Side-chain changes in a helical minibinder against a ferritin-like protein

The starting design is a helical minibinder of 82 residues that lies against a ferritin-like domain-containing protein from Eubacteriales. All structures and binding effects described here are predicted by computation, not measured.

Target sequence: MDEKRTAKLKKIYELENLQIHYYHSQLSESDDPIFNKALFKIVEADKKHAEFFTELFREHNVNIPLITASIADIAGSIIGEAIELAGQENICKIGFALENQILEIYADLIEENLNSDLLDKLIDFKIDKEFHALWLQHYAQYLKHQKSQKSYSNNLIQNPIEDHPTVNMNVRLI

Starting design: MLLELLKRNPTGEEFDLFYDLAELAFKAKQRYPGPKNREEAKEFFIKLVKERGLTNMSDEELDEFADEVLEDVKELEKEAEE

Predicted starting complex, target first:
Amino acid sequence: MDEKRTAKLKKIYELENLQIHYYHSQLSESDDPIFNKALFKIVEADKKHAEFFTELFREHNVNIPLITASIADIAGSIIGEAIELAGQENICKIGFALENQILEIYADLIEENLNSDLLDKLIDFKIDKEFHALWLQHYAQYLKHQKSQKSYSNNLIQNPIEDHPTVNMNVRLI
Amino acid sequence: MLLELLKRNPTGEEFDLFYDLAELAFKAKQRYPGPKNREEAKEFFIKLVKERGLTNMSDEELDEFADEVLEDVKELEKEAEE
């Protein structure tokens, strides 16, 4: 396996674990059930990504990067700054920045000549991270509007809780 | 779209389902981007919804629902860009 490719994969693995620690730490500090549920979903997806890379490294006899107290200290410092600056809105903005950082590395790897199984996984994981970034951006926007005044727009879709005639799910479409 | 959902104060189960559906629609759109691939994206989304067991709709109901969800995800992305 190419040394430069291995270094990028290790960097992604380290960043996925940093983000797991970052988001997981927020679960213990918040009593907002929607925020907590979304962060839990992001954490669970990131754990699946980290597990895949662990297995990949084992298959290729690559030393698995050590997740150290330094990473936990960095995550703790980020949390402290977010609490000081505005709580959940800044937690989302910092998360969005972290997601964009790792997305650059995924994009670089995807452009390489990879085997089809690894390429497919990296594309799938990149799409996961893109969705996480999108959600974090929207939730930050929601929190910003909650601080000022809620706005209404005729362009917004129907209320998500209202009945749709053909839907038999627990959640109606917006 | 997300803002309207949050204004209604959804239950955890309602949000859970919304998040999962939005995620799958986003994946389908990213795998099959652009208007030329709309039918492939829809077929892929429907496949993922069935694999996760997220609905018990008939095939006809799910076909109409998939069109609605894919349009909602487009709106979600436009809102994020603004």
């Amino acid at each position: 396996m190419d040394e430069k490719r291995t270094a990028k994969l290790k960097k992604i693995y380290e960043l996925e674990n940093l983000q797991i620690h970052y988001y997981h730490s927020q679960l213990s500090e918040s009593d907002d059930p929607i925020f907590n549920k979304a962060l839990f979903k992001i954490v669970e997806a990131d754990k699946k990504h980290a597990e895949f890379f662990t297995e990949l490294f084992r298959e290729h006899n690559v030393n698995i990067p050590l997740i150290t107290a330094s990473i936990a200290d960095i995550a703790g410092s980020i949390i402290g700054e977010a609490i000081e600056l505005a709580g959940q809105e800044n937690i989302c903005k910092i998360g969005f920045a972290l997601e964009n950082q790792i997305l650059e590395i995924y994009a670089d790897l995807i452009e390489e000549n990879l085997n089809s199984d690894l390429l497919d996984k990296l594309i799938d994981f990149k799409i996961d991270k893109e969705f996480h970034a999108l959600w974090l951006q929207h939730y930050a926007q929601y929190l910003k509007h909650q601080k000022s005044q809620k706005s209404y727009s005729n362009n917004l879709i129907q209320n998500p809780i209202e009945d749709h005639p053909t839907v038999n799910m627990n959640v109606r479409l917006i | 779209m997300l803002l309207e959902l949050l204004k209604r104060n959804p239950t955890g189960e309602e949000f859970d389902l919304f998040y999962d559906l939005a995620e799958l629609a986003f994946k389908a759109k990213q795998r099959y981007p652009g208007p030329k691939n709309r039918e492939e994206a829809k077929e892929f989304f429907i496949k993922l919804v069935k694999e996760r067991g997220l609905t018990n709709m008939s095939d006809e109901e799910l076909d109409e629902f998939a069109d609605e969800v894919l349009e909602d995800v487009k709106e979600l992305e436009k809102e994020a860009e603004e």

The binder's second helix supplies most of the interface. Its F15, Y19, A22 and F26 cover a largely hydrophobic surface that includes the target's I34, A38, I127, F131, L134 and W135. At one end, binder D16 and D20 pair with target lysines; at the other, binder K27 and R31 pair with target aspartates. The first and fourth helices add contacts around the target's H138 and Y142 and its C-terminal stretch. Each variant is built on, and compared with, the best design so far, called the working design.

Changing Y to F at position 19 is disfavored by the calculation. The ring still lies against the target's A38, K41, F131 and W135, while the binder moves and picks up contacts elsewhere. The lost hydroxyl may suit a site bordered by lysine, but the contacts do not explain the decline.

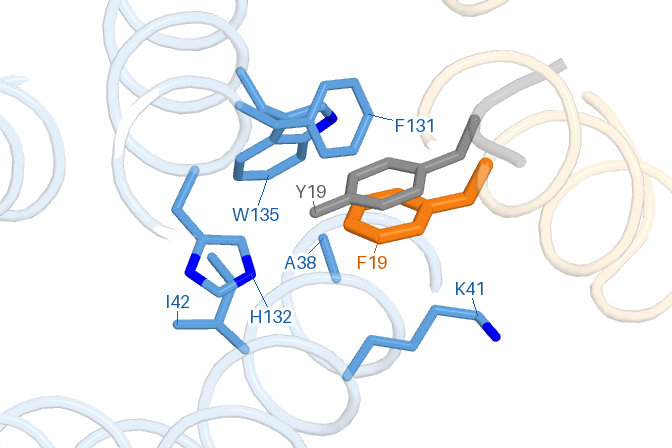
Y to F at binder position 19, with the old side chain in gray, the new one in orange, and target residues including K41, F131 and W135 in blue. Each close-up shows one of several predicted models, with close polar atoms joined by dashes; a bond that most other predictions lack is treated as absent in the text.

With R to K at position 31, the modelled interface deteriorates. The arginine forms a salt bridge with target D120, hydrogen-bonds to its backbone and rests on I123 and I127. In the repositioned binder, lysine makes no lasting contact with the target. Charge alone seems insufficient here, probably because the site uses arginine's reach and broad guanidinium group.

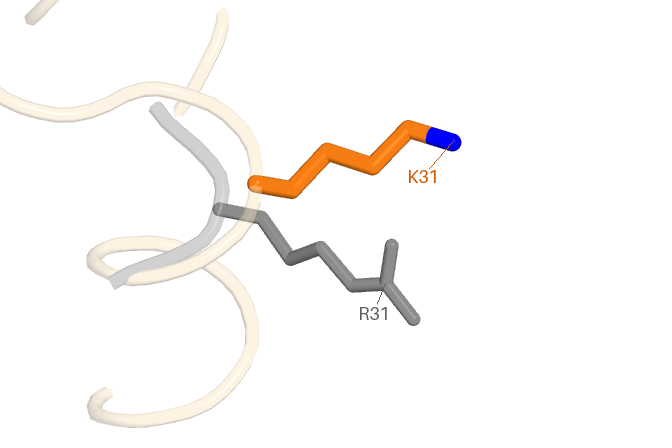
R to K at position 31, with the old binder laid onto the new pose and no target residue near enough to be drawn.

V to F at position 69 leaves the modelled interface about as good as before. The valine is out of contact, and the larger ring only grazes target T166. The binder also shifts, losing the hydrogen bonds from its Q30 and R31, and the starting design is retained.

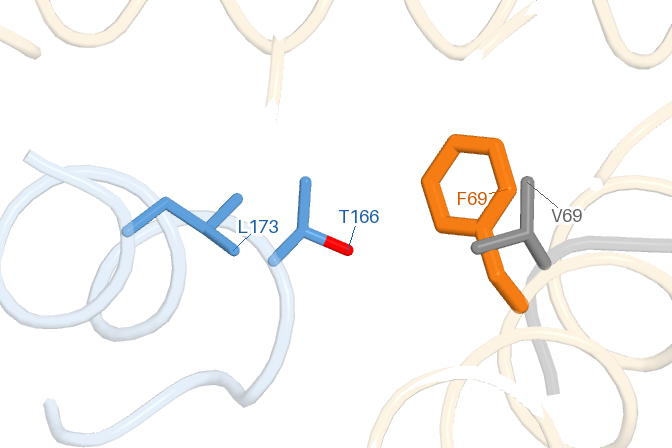
V to F at position 69, with target T166 and L173.

When the change is K to R at position 27, the modelled interface improves. Arginine keeps the lysine's salt bridges to target D124 and D128 and its contact with I127, and adds a hydrogen bond to the D124 backbone. The guanidinium's extra donors plausibly help, although the binder also resettles, bringing its M1 against target H164. This variant becomes the working design.

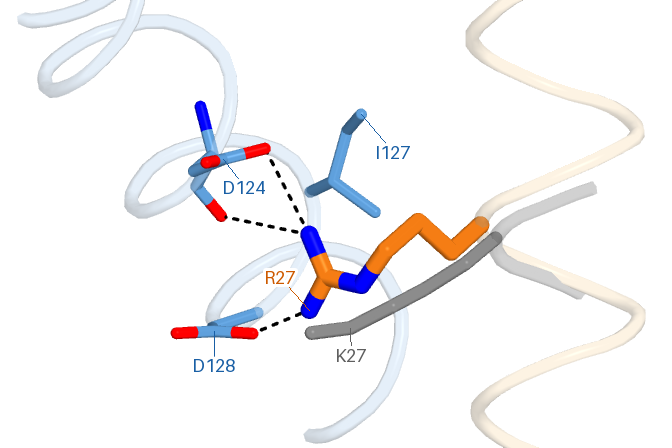
K to R at position 27, with target D124, I127 and D128.

The next variant combines G to A at position 12, D to E at position 16 and R to H at position 27, and the calculation rates it about level. In an altered pose, the alanine brushes target P33, I34 and K37, and the glutamate preserves the salt bridges to K37 and K41. Histidine gives up the arginine's salt bridges but touches D124 and I127 and hydrogen-bonds to D128. Gains and losses may cancel, and none of these changes is kept.

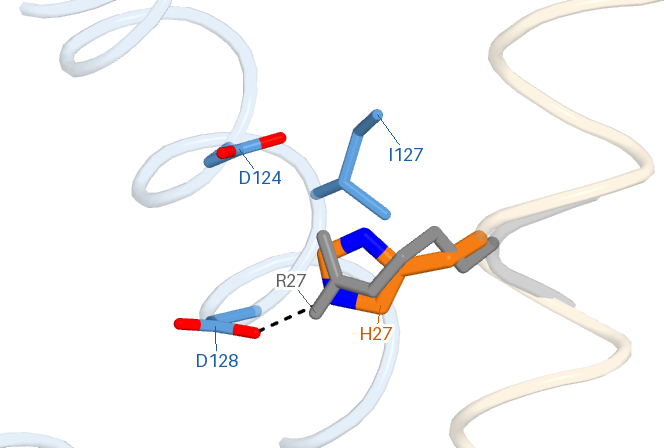
R to H at position 27, with target D124, I127 and D128.

Together, E to I at position 13, F to D at position 18 and R to Y at position 27 are strongly disfavored, and the binder can no longer be placed reliably. Previously, E13 was clear of the target and F18 lightly touched its T166 and M169. Losing the charge at 27 could be responsible, as could putting a charge at the hydrophobic position 18.

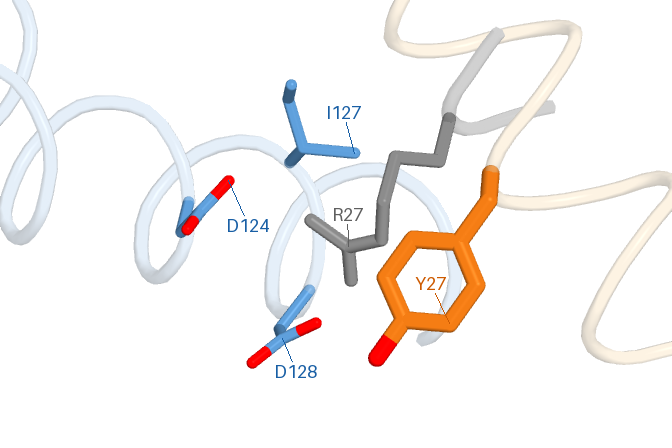
R to Y at position 27, laid onto the earlier design's pose, with target D124, I127 and D128.

The modelled interface deteriorates with Q to K at position 30. Lysine stays against target I127 and turns the hydrogen bond with E130 into a salt bridge. However, binder R31 loses its hydrogen bond to the D120 backbone, and binder L76 leaves target L134. In this setting, the new charge pair apparently fails to repay the disturbance.

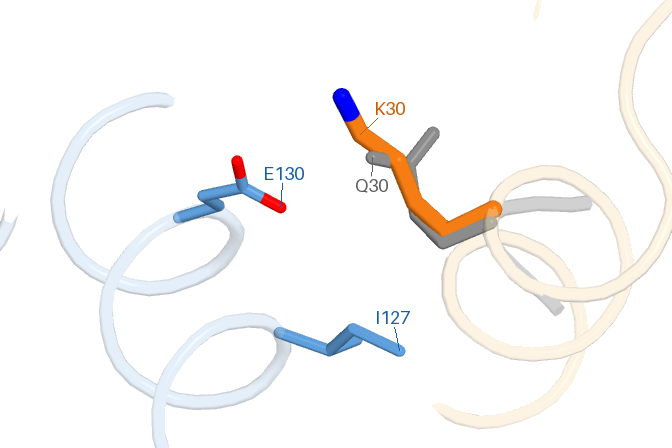
Q to K at position 30, with target I127 and E130.

F to L at position 26 makes the modelled interface deteriorate sharply. Phenylalanine spans the target's I127, E130, F131 and L134, whereas leucine reaches only E130 and F131. Both side chains are hydrophobic, so the likely cause is that the smaller, nonaromatic one leaves this patch underfilled.

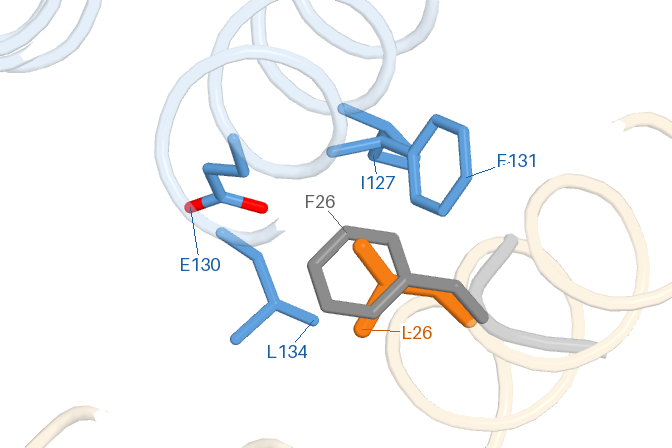
F to L at position 26, with target I127, E130, F131 and L134.

The calculation is essentially indifferent to K to R at position 7. The lysine's contact with target Y142 disappears, as does that of binder M1 with H164, suggesting that these peripheral contacts contribute little. The lysine stays.

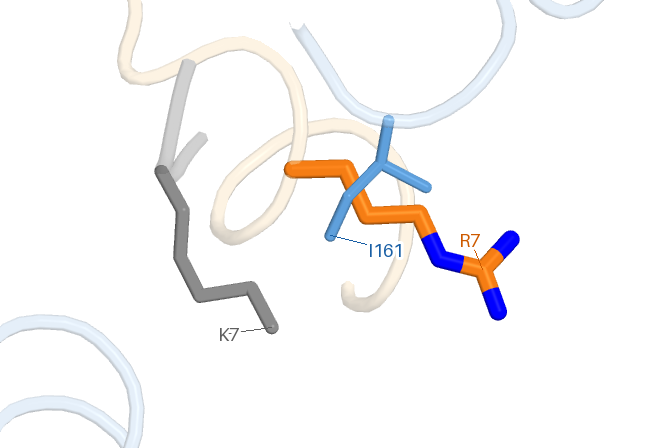
K to R at position 7, with the old binder laid onto the new pose and target I161 drawn.

A variant with K to I at position 7, R to I at position 8 and R to N at position 31 is heavily disfavored and yields no dependable complex. It replaces the side chains that met target Y142, I161 and the acidic D120 and D124. Given the earlier lysine result, losing R31 is a reasonable suspect, though its share cannot be separated.

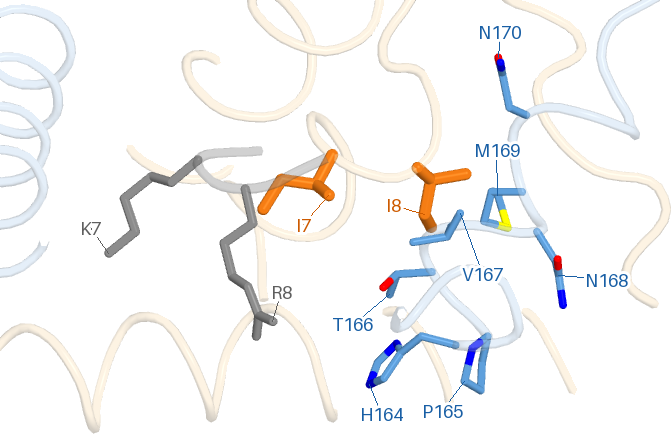
K to I at position 7 and R to I at position 8, laid onto the earlier design's pose, with target H164 through N170.

After E to R at position 14, the modelled interface is much the same. Neither side chain holds a contact with the target, which may be why the charge reversal is tolerated, even though binder D16 loses its salt bridge to target K37. The change is not adopted.

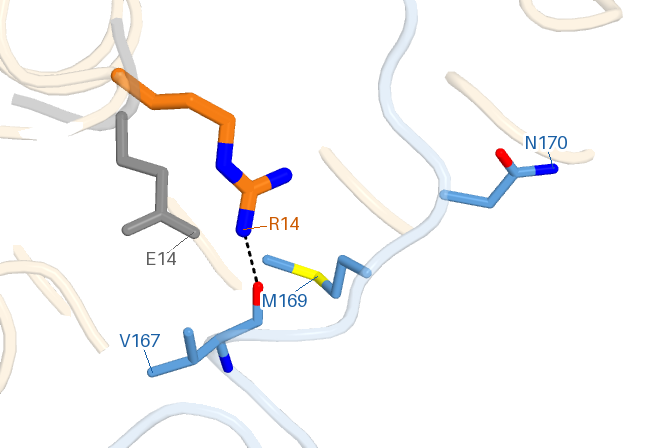
E to R at position 14, with target V167, M169 and N170.

With E to L at position 13, E to N at position 14 and R to Y at position 27, the modelled interface deteriorates severely, and no trustworthy pose emerges. Only the arginine had been engaging the target, so a bulky, neutral tyrosine may fit poorly beside D124 and D128. Yet both tyrosine variants also make position 13 hydrophobic, leaving the cause unresolved.

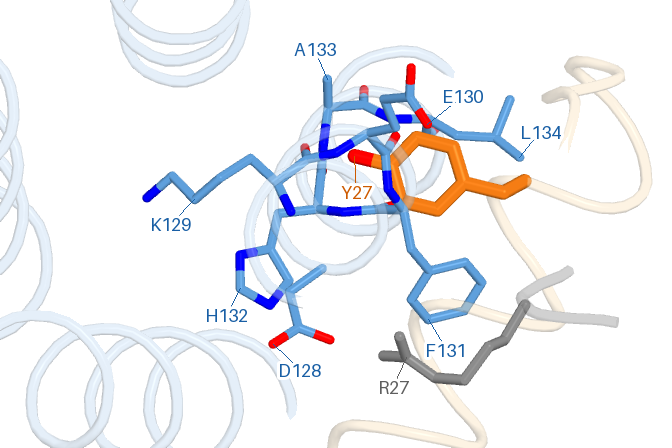
R to Y at position 27, laid onto the earlier design's pose, with target D128 through L134.

A to F at position 22 is neither favored nor disfavored. The ring keeps alanine's contact with target F131 and extends to T166, while binder R8 and D72 gain hydrogen bonds to the target's V167 backbone and H164, respectively. The added contacts bring no clear predicted benefit, and alanine remains.

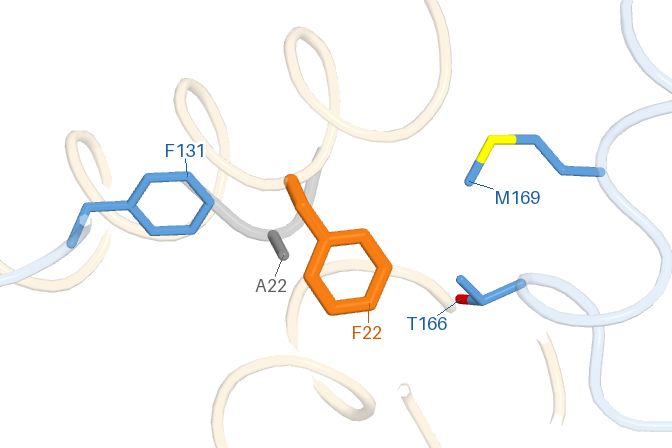
A to F at position 22, with target F131, T166 and M169.

F to Y at position 65 likewise has little effect on the modelled interface. A glancing contact with target T166 gives way to packing against P165. This edge of the site seems to accept either ring, and the working design is unchanged.

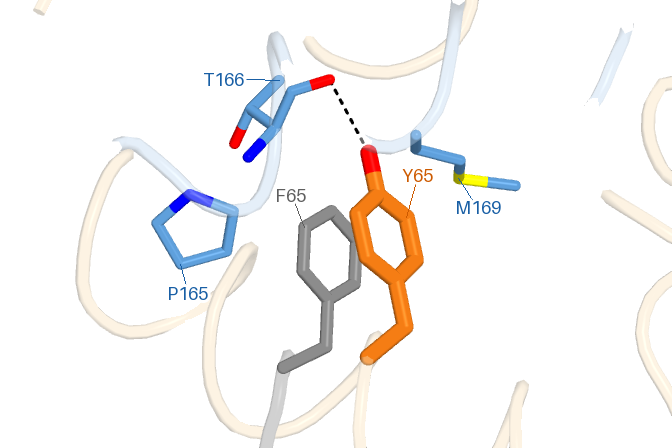
F to Y at position 65, with target P165, T166 and M169.

Combining T to S at position 11, K to L at position 29 and Q to K at position 30 is favored by the calculation. Positions 11 and 29 stay out of contact, and K30 again touches target I127 and forms a salt bridge with E130. The binder shifts, and its M1 and L76 lose their contacts with target H164 and L134, but R31 keeps its backbone hydrogen bond. Since K30 alone was disfavored, the gain appears to depend on one or both companions. Removing the neighboring charge at 29 might ease repulsion along the helix, but this is untested. All three changes are carried forward.

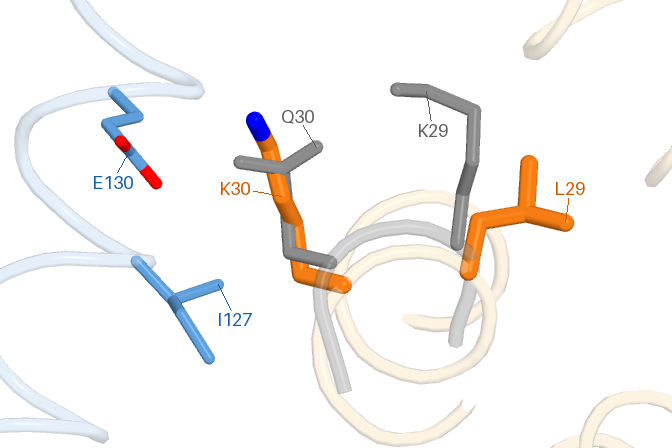
Q to K at position 30 and K to L at position 29, with target I127 and E130.

This variant is the best overall, differing from the start by S11, R27, L29 and K30. Its interface is confidently modelled and is predicted to be far better than the original.

Final design: MLLELLKRNPSGEEFDLFYDLAELAFRALKRYPGPKNREEAKEFFIKLVKERGLTNMSDEELDEFADEVLEDVKELEKEAEE

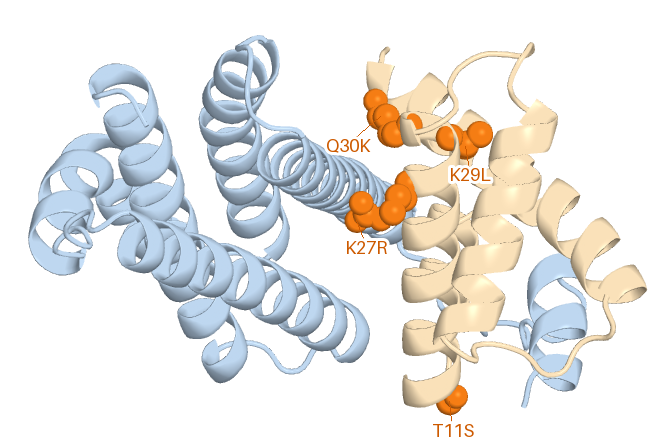
The final complex, with the target in pale blue, the binder in pale orange and the side chains that differ from the start as orange spheres.

For this target, the predictions favor a binder helix with an aromatic center and charged ends. Position 26 prefers phenylalanine across the target's I127, F131 and L134, and position 19 prefers tyrosine beside K41 and W135. Arginines at 27 and 31 suit the target's D120, D124 and D128, offering both charge and hydrogen bonds to the backbone. Binder F15 and acidic side chains at 16 and 20 persist throughout, near the target's K37 and K41, though their necessity is untested. Lysine at 30 is favored only in company with S11 and L29. The calculations argue against leucine at 26, phenylalanine at 19, lysine at 31, and combinations that pair tyrosine at 27 with a hydrophobic residue at 13, and they offer no clear reward for the larger side chains tried at 22, 65 and 69.